# Designing a minibinder against GhoS

This site on the endoribonuclease GhoS from Salmonella newport posed a mixed chemical problem. Lysines and arginines shared it with greasy side chains and polar backbone groups, and covering such a surface means replacing the water around each with a suitable partner. All structures and binding changes here were computed, not observed.

Target sequence: MSCESVSGKRKSRAVAQPVNGCQITSGGVFPASDIVKFPEITNQMGLFMTKFTVRVELHAATADDYEELHNKMKRKGFKRTLSNGEGISYQLPDAEYSYSGDITRKEVLRKAYDAAETVKEDPAILVTESAGRSWRGLNKS

Starting binder, 91 residues: QGYGANFELYEEGDEYIIKVSLFNDDKEKAKEAIEKLAKDVVKKFGLKEEPVVEPDPSEKDWYLVTIRVKENVEKIVEFLNKKAEELEKSQ

Co-folded model of the target and the binder:
Amino acid sequence: MSCESVSGKRKSRAVAQPVNGCQITSGGVFPASDIVKFPEITNQMGLFMTKFTVRVELHAATADDYEELHNKMKRKGFKRTLSNGEGISYQLPDAEYSYSGDITRKEVLRKAYDAAETVKEDPAILVTESAGRSWRGLNKS
Amino acid sequence: QGYGANFELYEEGDEYIIKVSLFNDDKEKAKEAIEKLAKDVVKKFGLKEEPVVEPDPSEKDWYLVTIRVKENVEKIVEFLNKKAEELEKSQ
Repeated sequence: MSCESVSGKRKSRAVAQPVNGCQITSGGVFPASDIVKFPEITNQMGLFMTKFTVRVELHAATADDYEELHNKMKRKGFKRTLSNGEGISYQLPDAEYSYSGDITRKEVLRKAYDAAETVKEDPAILVTESAGRSWRGLNKS
Repeated sequence: QGYGANFELYEEGDEYIIKVSLFNDDKEKAKEAIEKLAKDVVKKFGLKEEPVVEPDPSEKDWYLVTIRVKENVEKIVEFLNKKAEELEKSQ
């Protein structure tokens, strides 16, 4: 069971997992907002927003280079945060980004590369089309 | 470059929640663009609930519009994607 907003199901699933399976945490010390479920939008709606997680590695880079990377990436629509279903945002690990849109994985890679290469040559970039994302230990934004 | 656009879509009860966030180096441009987008979507689809426009709480200098609808979500998302594409190409 993922925190992805795309699963082809739109009802009862959210109800069947109130606090969304997050009751499976031992001790229950996590606020419900730390365990995130997104309803899924599938291609049966004729238009959907695909979610991507993007990681960028700059080679031989300084902290200042990564700060510049973050600024370049946001100009291309990449956020450094994830939001849960209640609108609470959490900060992704360094050099990871979230992007959503009606866009292909290949074009997301192009957008990220165009930003990253202006900072350092030959960046390593991984784009994953996310079926879901679950997290623990991320700071609230 | 023009605008950065970021989307979220999820369900809450019997509603769909559509969030569009815009960034521009000139934050007044981002604010104006998100306000115009909100007006355009209301006008295009005759929305009953007024979209909520606010500075994006998740990221500095982004502006967010939240749209709550029970129907027409596919057409609304298609419209918003087209508008975002236009904004990304504008300078």

A script chose the changes, building each candidate on the best design so far, called the baseline.

## 1. E59->L

Following E59->L, predicted binding fell sharply. The binder's loop residue E59 had rested against target K79 and T81 and hydrogen-bonded to the R80 backbone. With leucine, no reliable bound arrangement emerged, plausibly because it could neither make that bond nor complement the positive charge nearby.

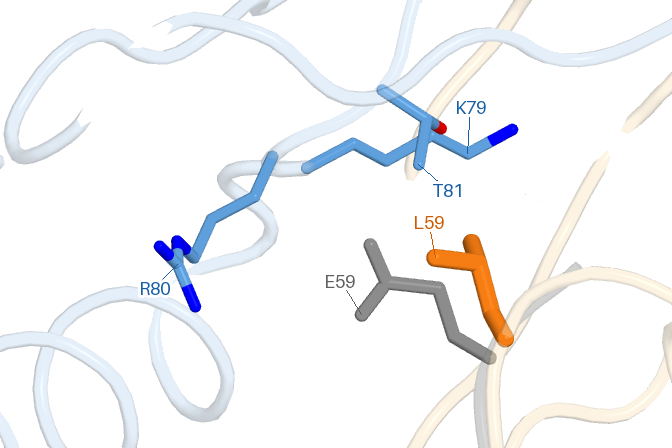
E59->L near target K79, R80 and T81, with the old side chain gray, the new one orange and target residues blue. Only one of the repeated predictions is pictured each time, with dashes for its possible hydrogen bonds; the text goes by what most predictions agree on, which may be fewer bonds.

## 2. N6->D

Our model estimated that N6->D greatly diminished binding. On the binder's first strand, N6 had hydrogen-bonded to the backbone of target G77 and S98 while touching K79. The variant could not be placed with confidence. Aspartate has a similar shape but lacks the amide NH2, so losing a donor to backbone carbonyls was a likely cause.

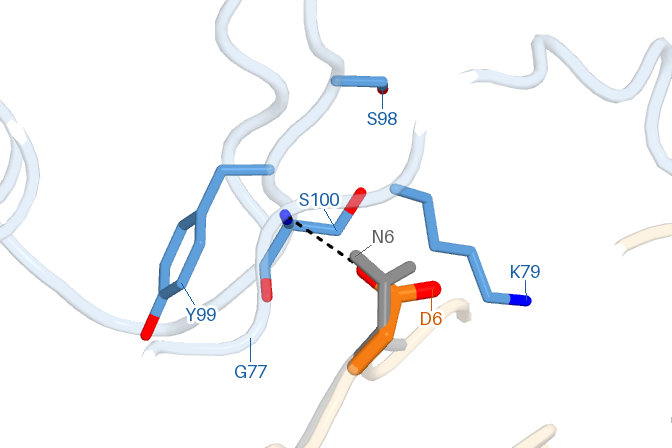
N6->D near target G77, K79 and S98 to S100.

## 3. E8->L

With E8->L present, the binder's predicted hold stayed about the same. First-strand E8 had hydrogen-bonded to target S83, whereas leucine found no lasting partner. That bond apparently mattered little, and the baseline stayed.

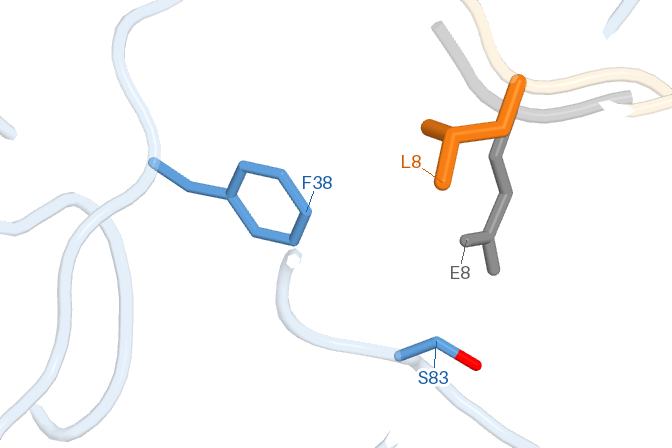
E8->L near target F38 and S83.

## 4. L9->M, E59->K and E74->G

The changes L9->M, E59->K and E74->G severely compromised predicted affinity. Binder L9 had touched target M49, while E74, on the second helix, had met M45 and G46 and bonded to the G46 backbone. No dependable complex was obtained. Lysine at 59 would bring like charge toward target K79, and glycine can destabilize a helix, but neither was tested alone.

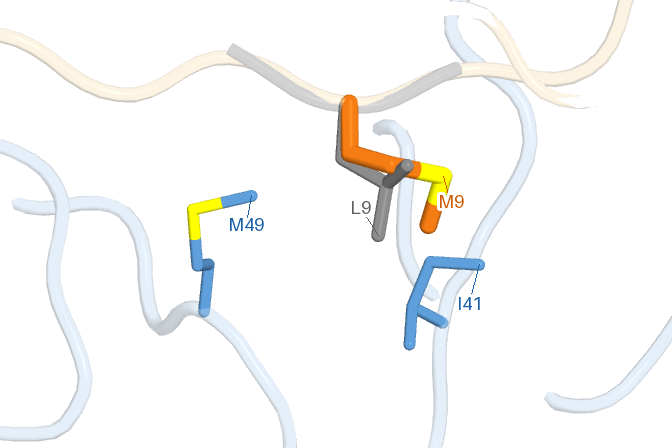
L9->M near target I41 and M49, with the variant laid onto the earlier design's pose.

## 5. F7->H and F23->D

Following F7->H and F23->D, modelled binding was much weaker. Binder F7 had leaned on target M49, its backbone bonded to S100. On the second strand, F23 had covered target K74 and R75, whose long carbon stems suit an aromatic ring. The variant's position was uncertain. Both changes reduced nonpolar surface, and either could have been responsible.

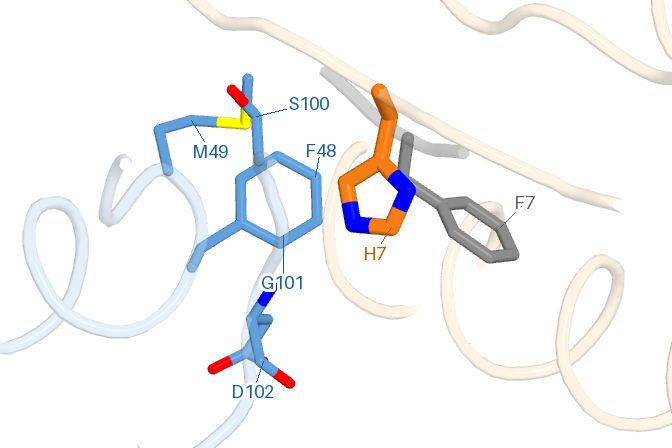
F7->H near target F48, M49 and S100 to D102.

## 6. E74->V and E88->I

Our model estimated that E74->V with E88->I diminished binding, and it offered no trustworthy placement. These second-helix changes removed the groups that had linked binder E74 to the target's G46 backbone and binder E88 to target K111. Losing that salt bridge may have hurt, as might adding two beta-branched residues to a helix.

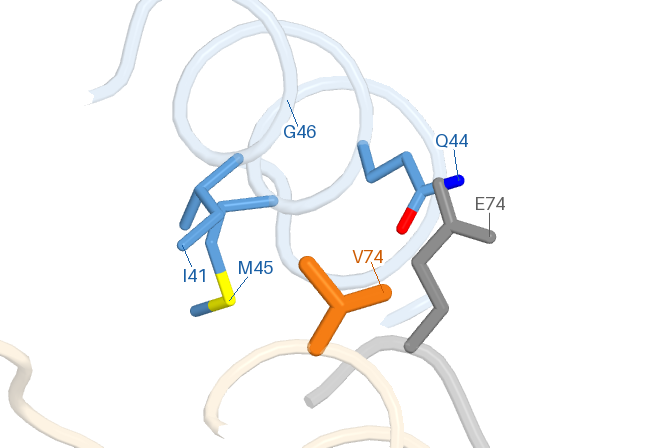
E74->V near target I41, Q44, M45 and G46.

## 7. F23->V and D25->Y

With F23->V and D25->Y present, the predicted hold loosened greatly. Binder F23 and loop residue D25 had shared target R75, one through packing and the other through a salt bridge as well. No convincing complex remained. Valine offered less surface and tyrosine no negative charge, so the pair probably undermined both ways of holding that arginine.

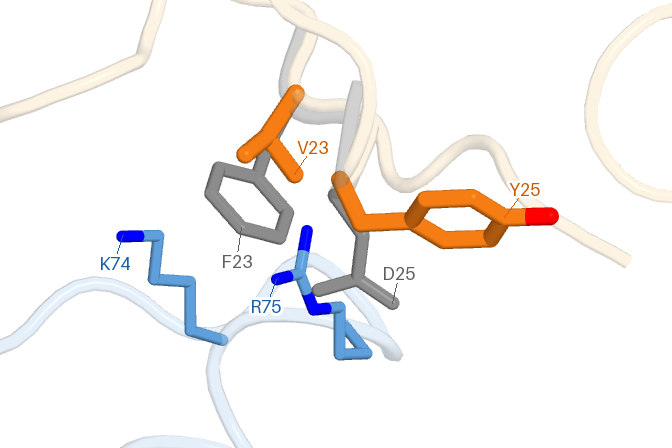
F23->V and D25->Y near target K74 and R75.

## 8. E74->M

The E74->M change left predicted affinity about level. Methionine traded the contacts with target M45 and G46 for packing against F48, while binder L9 reached M45 and V77 reached F48. The glutamate's hydrogen bond therefore looked replaceable, but the baseline was unchanged.

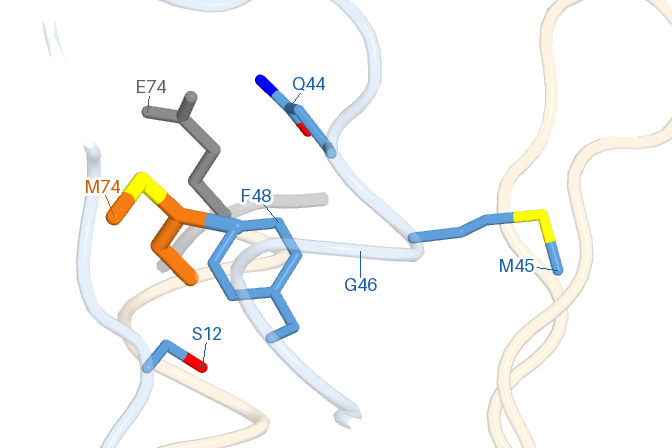
E74->M near target S12, Q44, M45, G46 and F48.

## 9. E11->R and E12->Y

Following E11->R and E12->Y, predicted binding improved. Neither first-strand glutamate had kept a steady contact. R11 only grazed target P39, but Y12 lay against P39 and G85 and hydrogen-bonded to the G85 backbone. Tyrosine suits such loops, offering both a flat ring and a hydroxyl.

Elsewhere, binder E8 swapped target S83 for a salt bridge with K79, and E74 and V77 gained contact with F48. Neither change was isolated, and both entered the baseline.

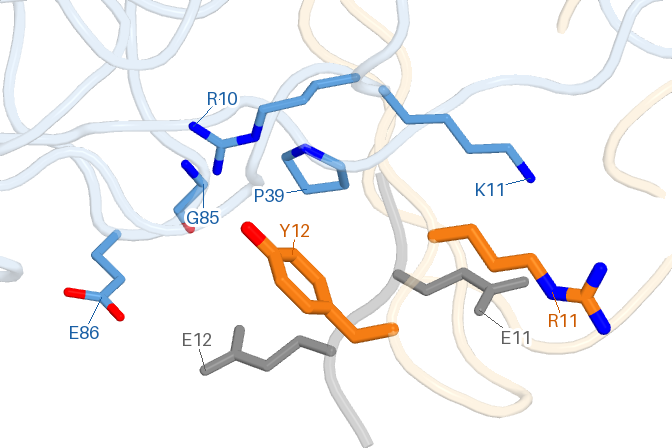
E11->R and E12->Y near target R10, K11, P39, G85 and E86.

## 10. D25->E, V73->T and E74->S

Our model estimated that D25->E, V73->T and E74->S together hardly changed binding. Binder E25 preserved the salt bridge with target R75, suggesting that either acid could serve. On the helix, position 73 moved from target M45 to L47, S74 only brushed G46, L47 and F48, and V77 lost F48. This patch seemed forgiving, and none of the changes was kept.

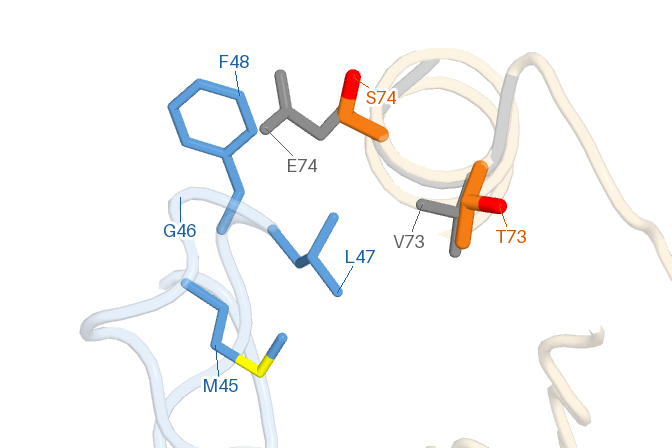
E74->S and V73->T near target M45, G46, L47 and F48.

## 11. F7->L

With F7->L present, the predicted hold was essentially unchanged. Leucine still packed against target M49 and retained backbone bonding to S100, so a ring appeared unnecessary. The binder shifted, losing the salt bridge from its E8 to target K79 and the bond from its N81 to the F48 backbone. The baseline kept F7.

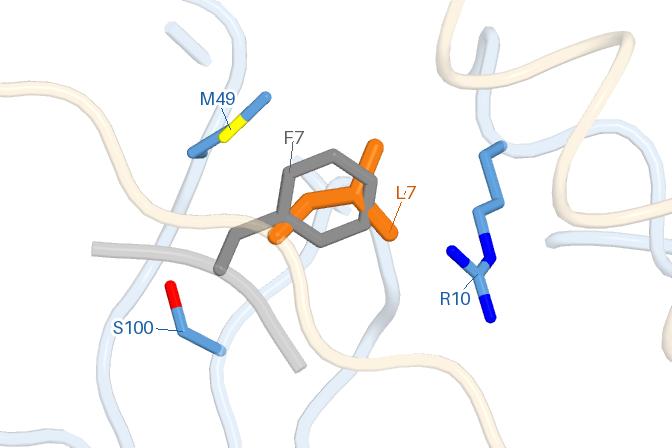
F7->L near target R10, M49 and S100.

## 12. F7->E and N81->Q

The changes F7->E and N81->Q compromised predicted affinity. Binder E7 still touched target M49 and kept backbone bonding to S100. On the helix, Q81 touched M49 and D102 but lacked asparagine's bond to the F48 backbone. The binder shifted, breaking the links from its N6 to target S98 and its E8 to K79. Placing a charge against methionine may have been costly, though the two changes were not separated.

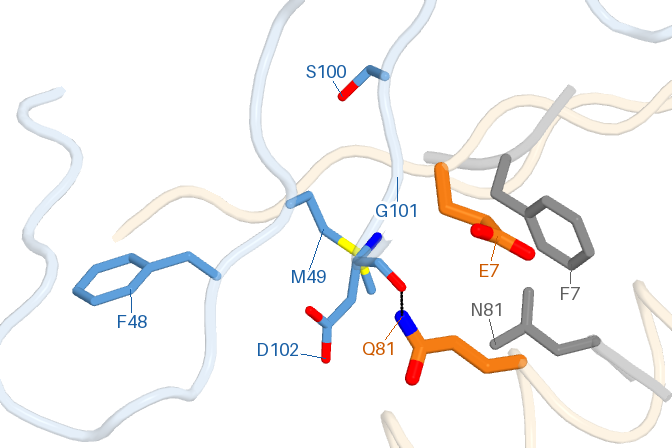
F7->E and N81->Q near target F48, M49 and S100 to D102.

## 13. Y3->P

Following Y3->P, predicted binding dropped steeply and the complex became ill-defined. Binder Y3, in the opening loop, had made only glancing contact with target R75, too little to explain this. Proline may have distorted the backbone leading into the first strand.

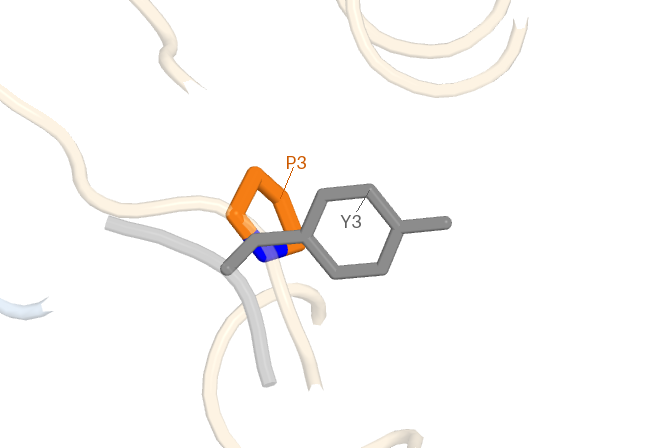
Y3->P, with no target residue close enough to be drawn.

## 14. Y10->F

Our model estimated that Y10->F boosted binding. Both rings packed against target G85. Binder E8 returned from target K79 to S83, and E59 lost a hydrogen bond to T81. These contacts did not clearly explain the gain, although removing an unpaired hydroxyl could have made the ring easier to bury. F10 joined the baseline.

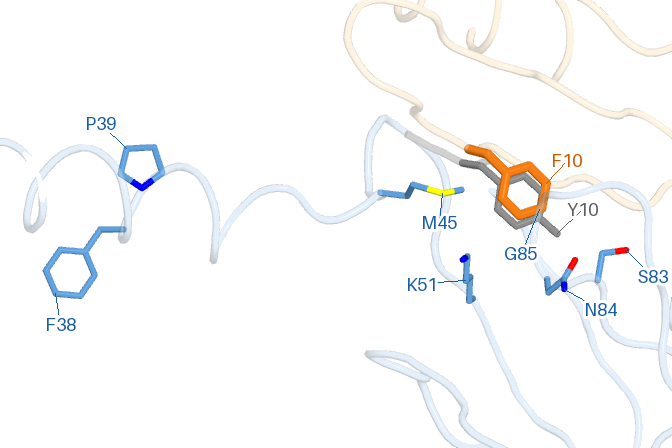
Y10->F near target F38, P39, M45, K51, S83, N84 and G85.

## 15. F7->I, K19->E and S58->G

With F7->I, K19->E and S58->G present, the predicted hold tightened greatly. Binder I7, whose beta branching suits a strand, kept the packing on target M49 and backbone bonding to S100. On the second strand, K19 had barely reached target G87, whereas E19 hydrogen-bonded to S83. Loop residue 58 gave up its bond to target K79 and only skimmed T81, S89, Q91 and S141.

Meanwhile, binder E8 left S83, packed against S100 and formed a salt bridge with target K51. E19 may have freed it for this role, but no single change could be credited. All three entered the baseline.

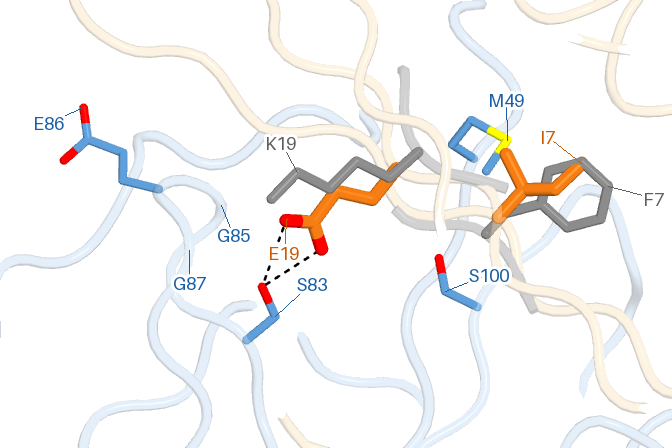
F7->I and K19->E near target M49, S83, G85, E86, G87 and S100.

## 16. E8->I and R11->M

The changes E8->I and R11->M compromised predicted affinity. In this baseline, binder E8 formed salt bridges with target K51 and R133, while R11 paired with E40 through both charge and backbone. I8 retained packing on K51 and S100 without the salt bridges, M11 merely grazed P39, and L9 lost target T42. Losing charge pairs was the likely cause, and neither change was kept. Candidate 3 had tolerated losing E8, but before it had these partners.

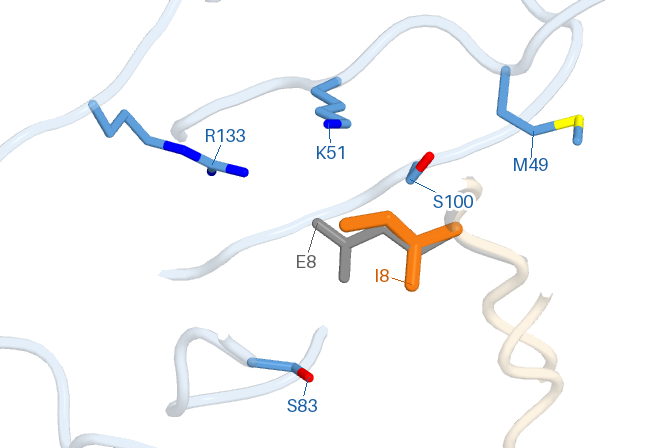
E8->I near target M49, K51, S83, S100 and R133.

## What the predictions favored

Candidate 15 was best overall, carrying F7->I, Y10->F, E11->R, E12->Y, K19->E and S58->G. It had a confidently modelled interface and far better predicted binding than the start.

Final binder: QGYGANIELFRYGDEYIIEVSLFNDDKEKAKEAIEKLAKDVVKKFGLKEEPVVEPDPGEKDWYLVTIRVKENVEKIVEFLNKKAEELEKSQ

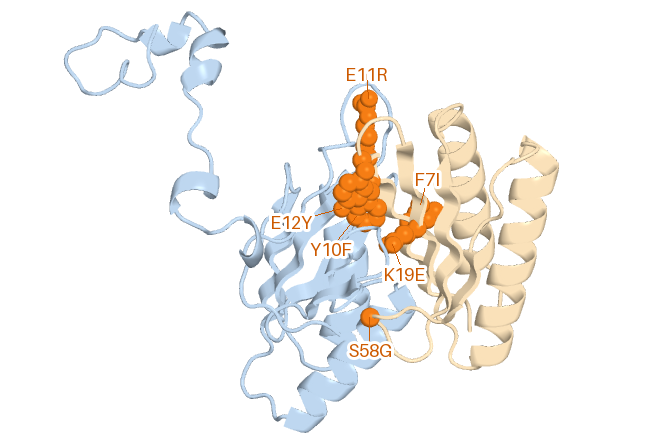
The final complex, with the target pale blue, the binder pale orange and side chains that differ from the start as orange spheres.

The predictions favored a first strand matched to the target residue by residue: an amide at binder position 6 for the G77 and S98 backbone, nonpolar side chains at 7 and 9 against M49, and aromatics at 10 and 12 against P39 and the loop around G85. Binder E8 complemented target K51 and R133, R11 complemented E40, and E19 engaged S83.

Around the target's basic stretch from K74 to R80, they favored retaining binder F23, an acid at 25 and glutamate at 59, alongside the untested D56 and W62. Binder E88 paired with target K111, while position 74 tolerated methionine or serine. The clearest things to avoid were aspartate at 6, leucine at 59 and proline at 3. Combined changes also argued, less directly, against polar residues at 7, shrinking F23 and stripping charges that had found partners.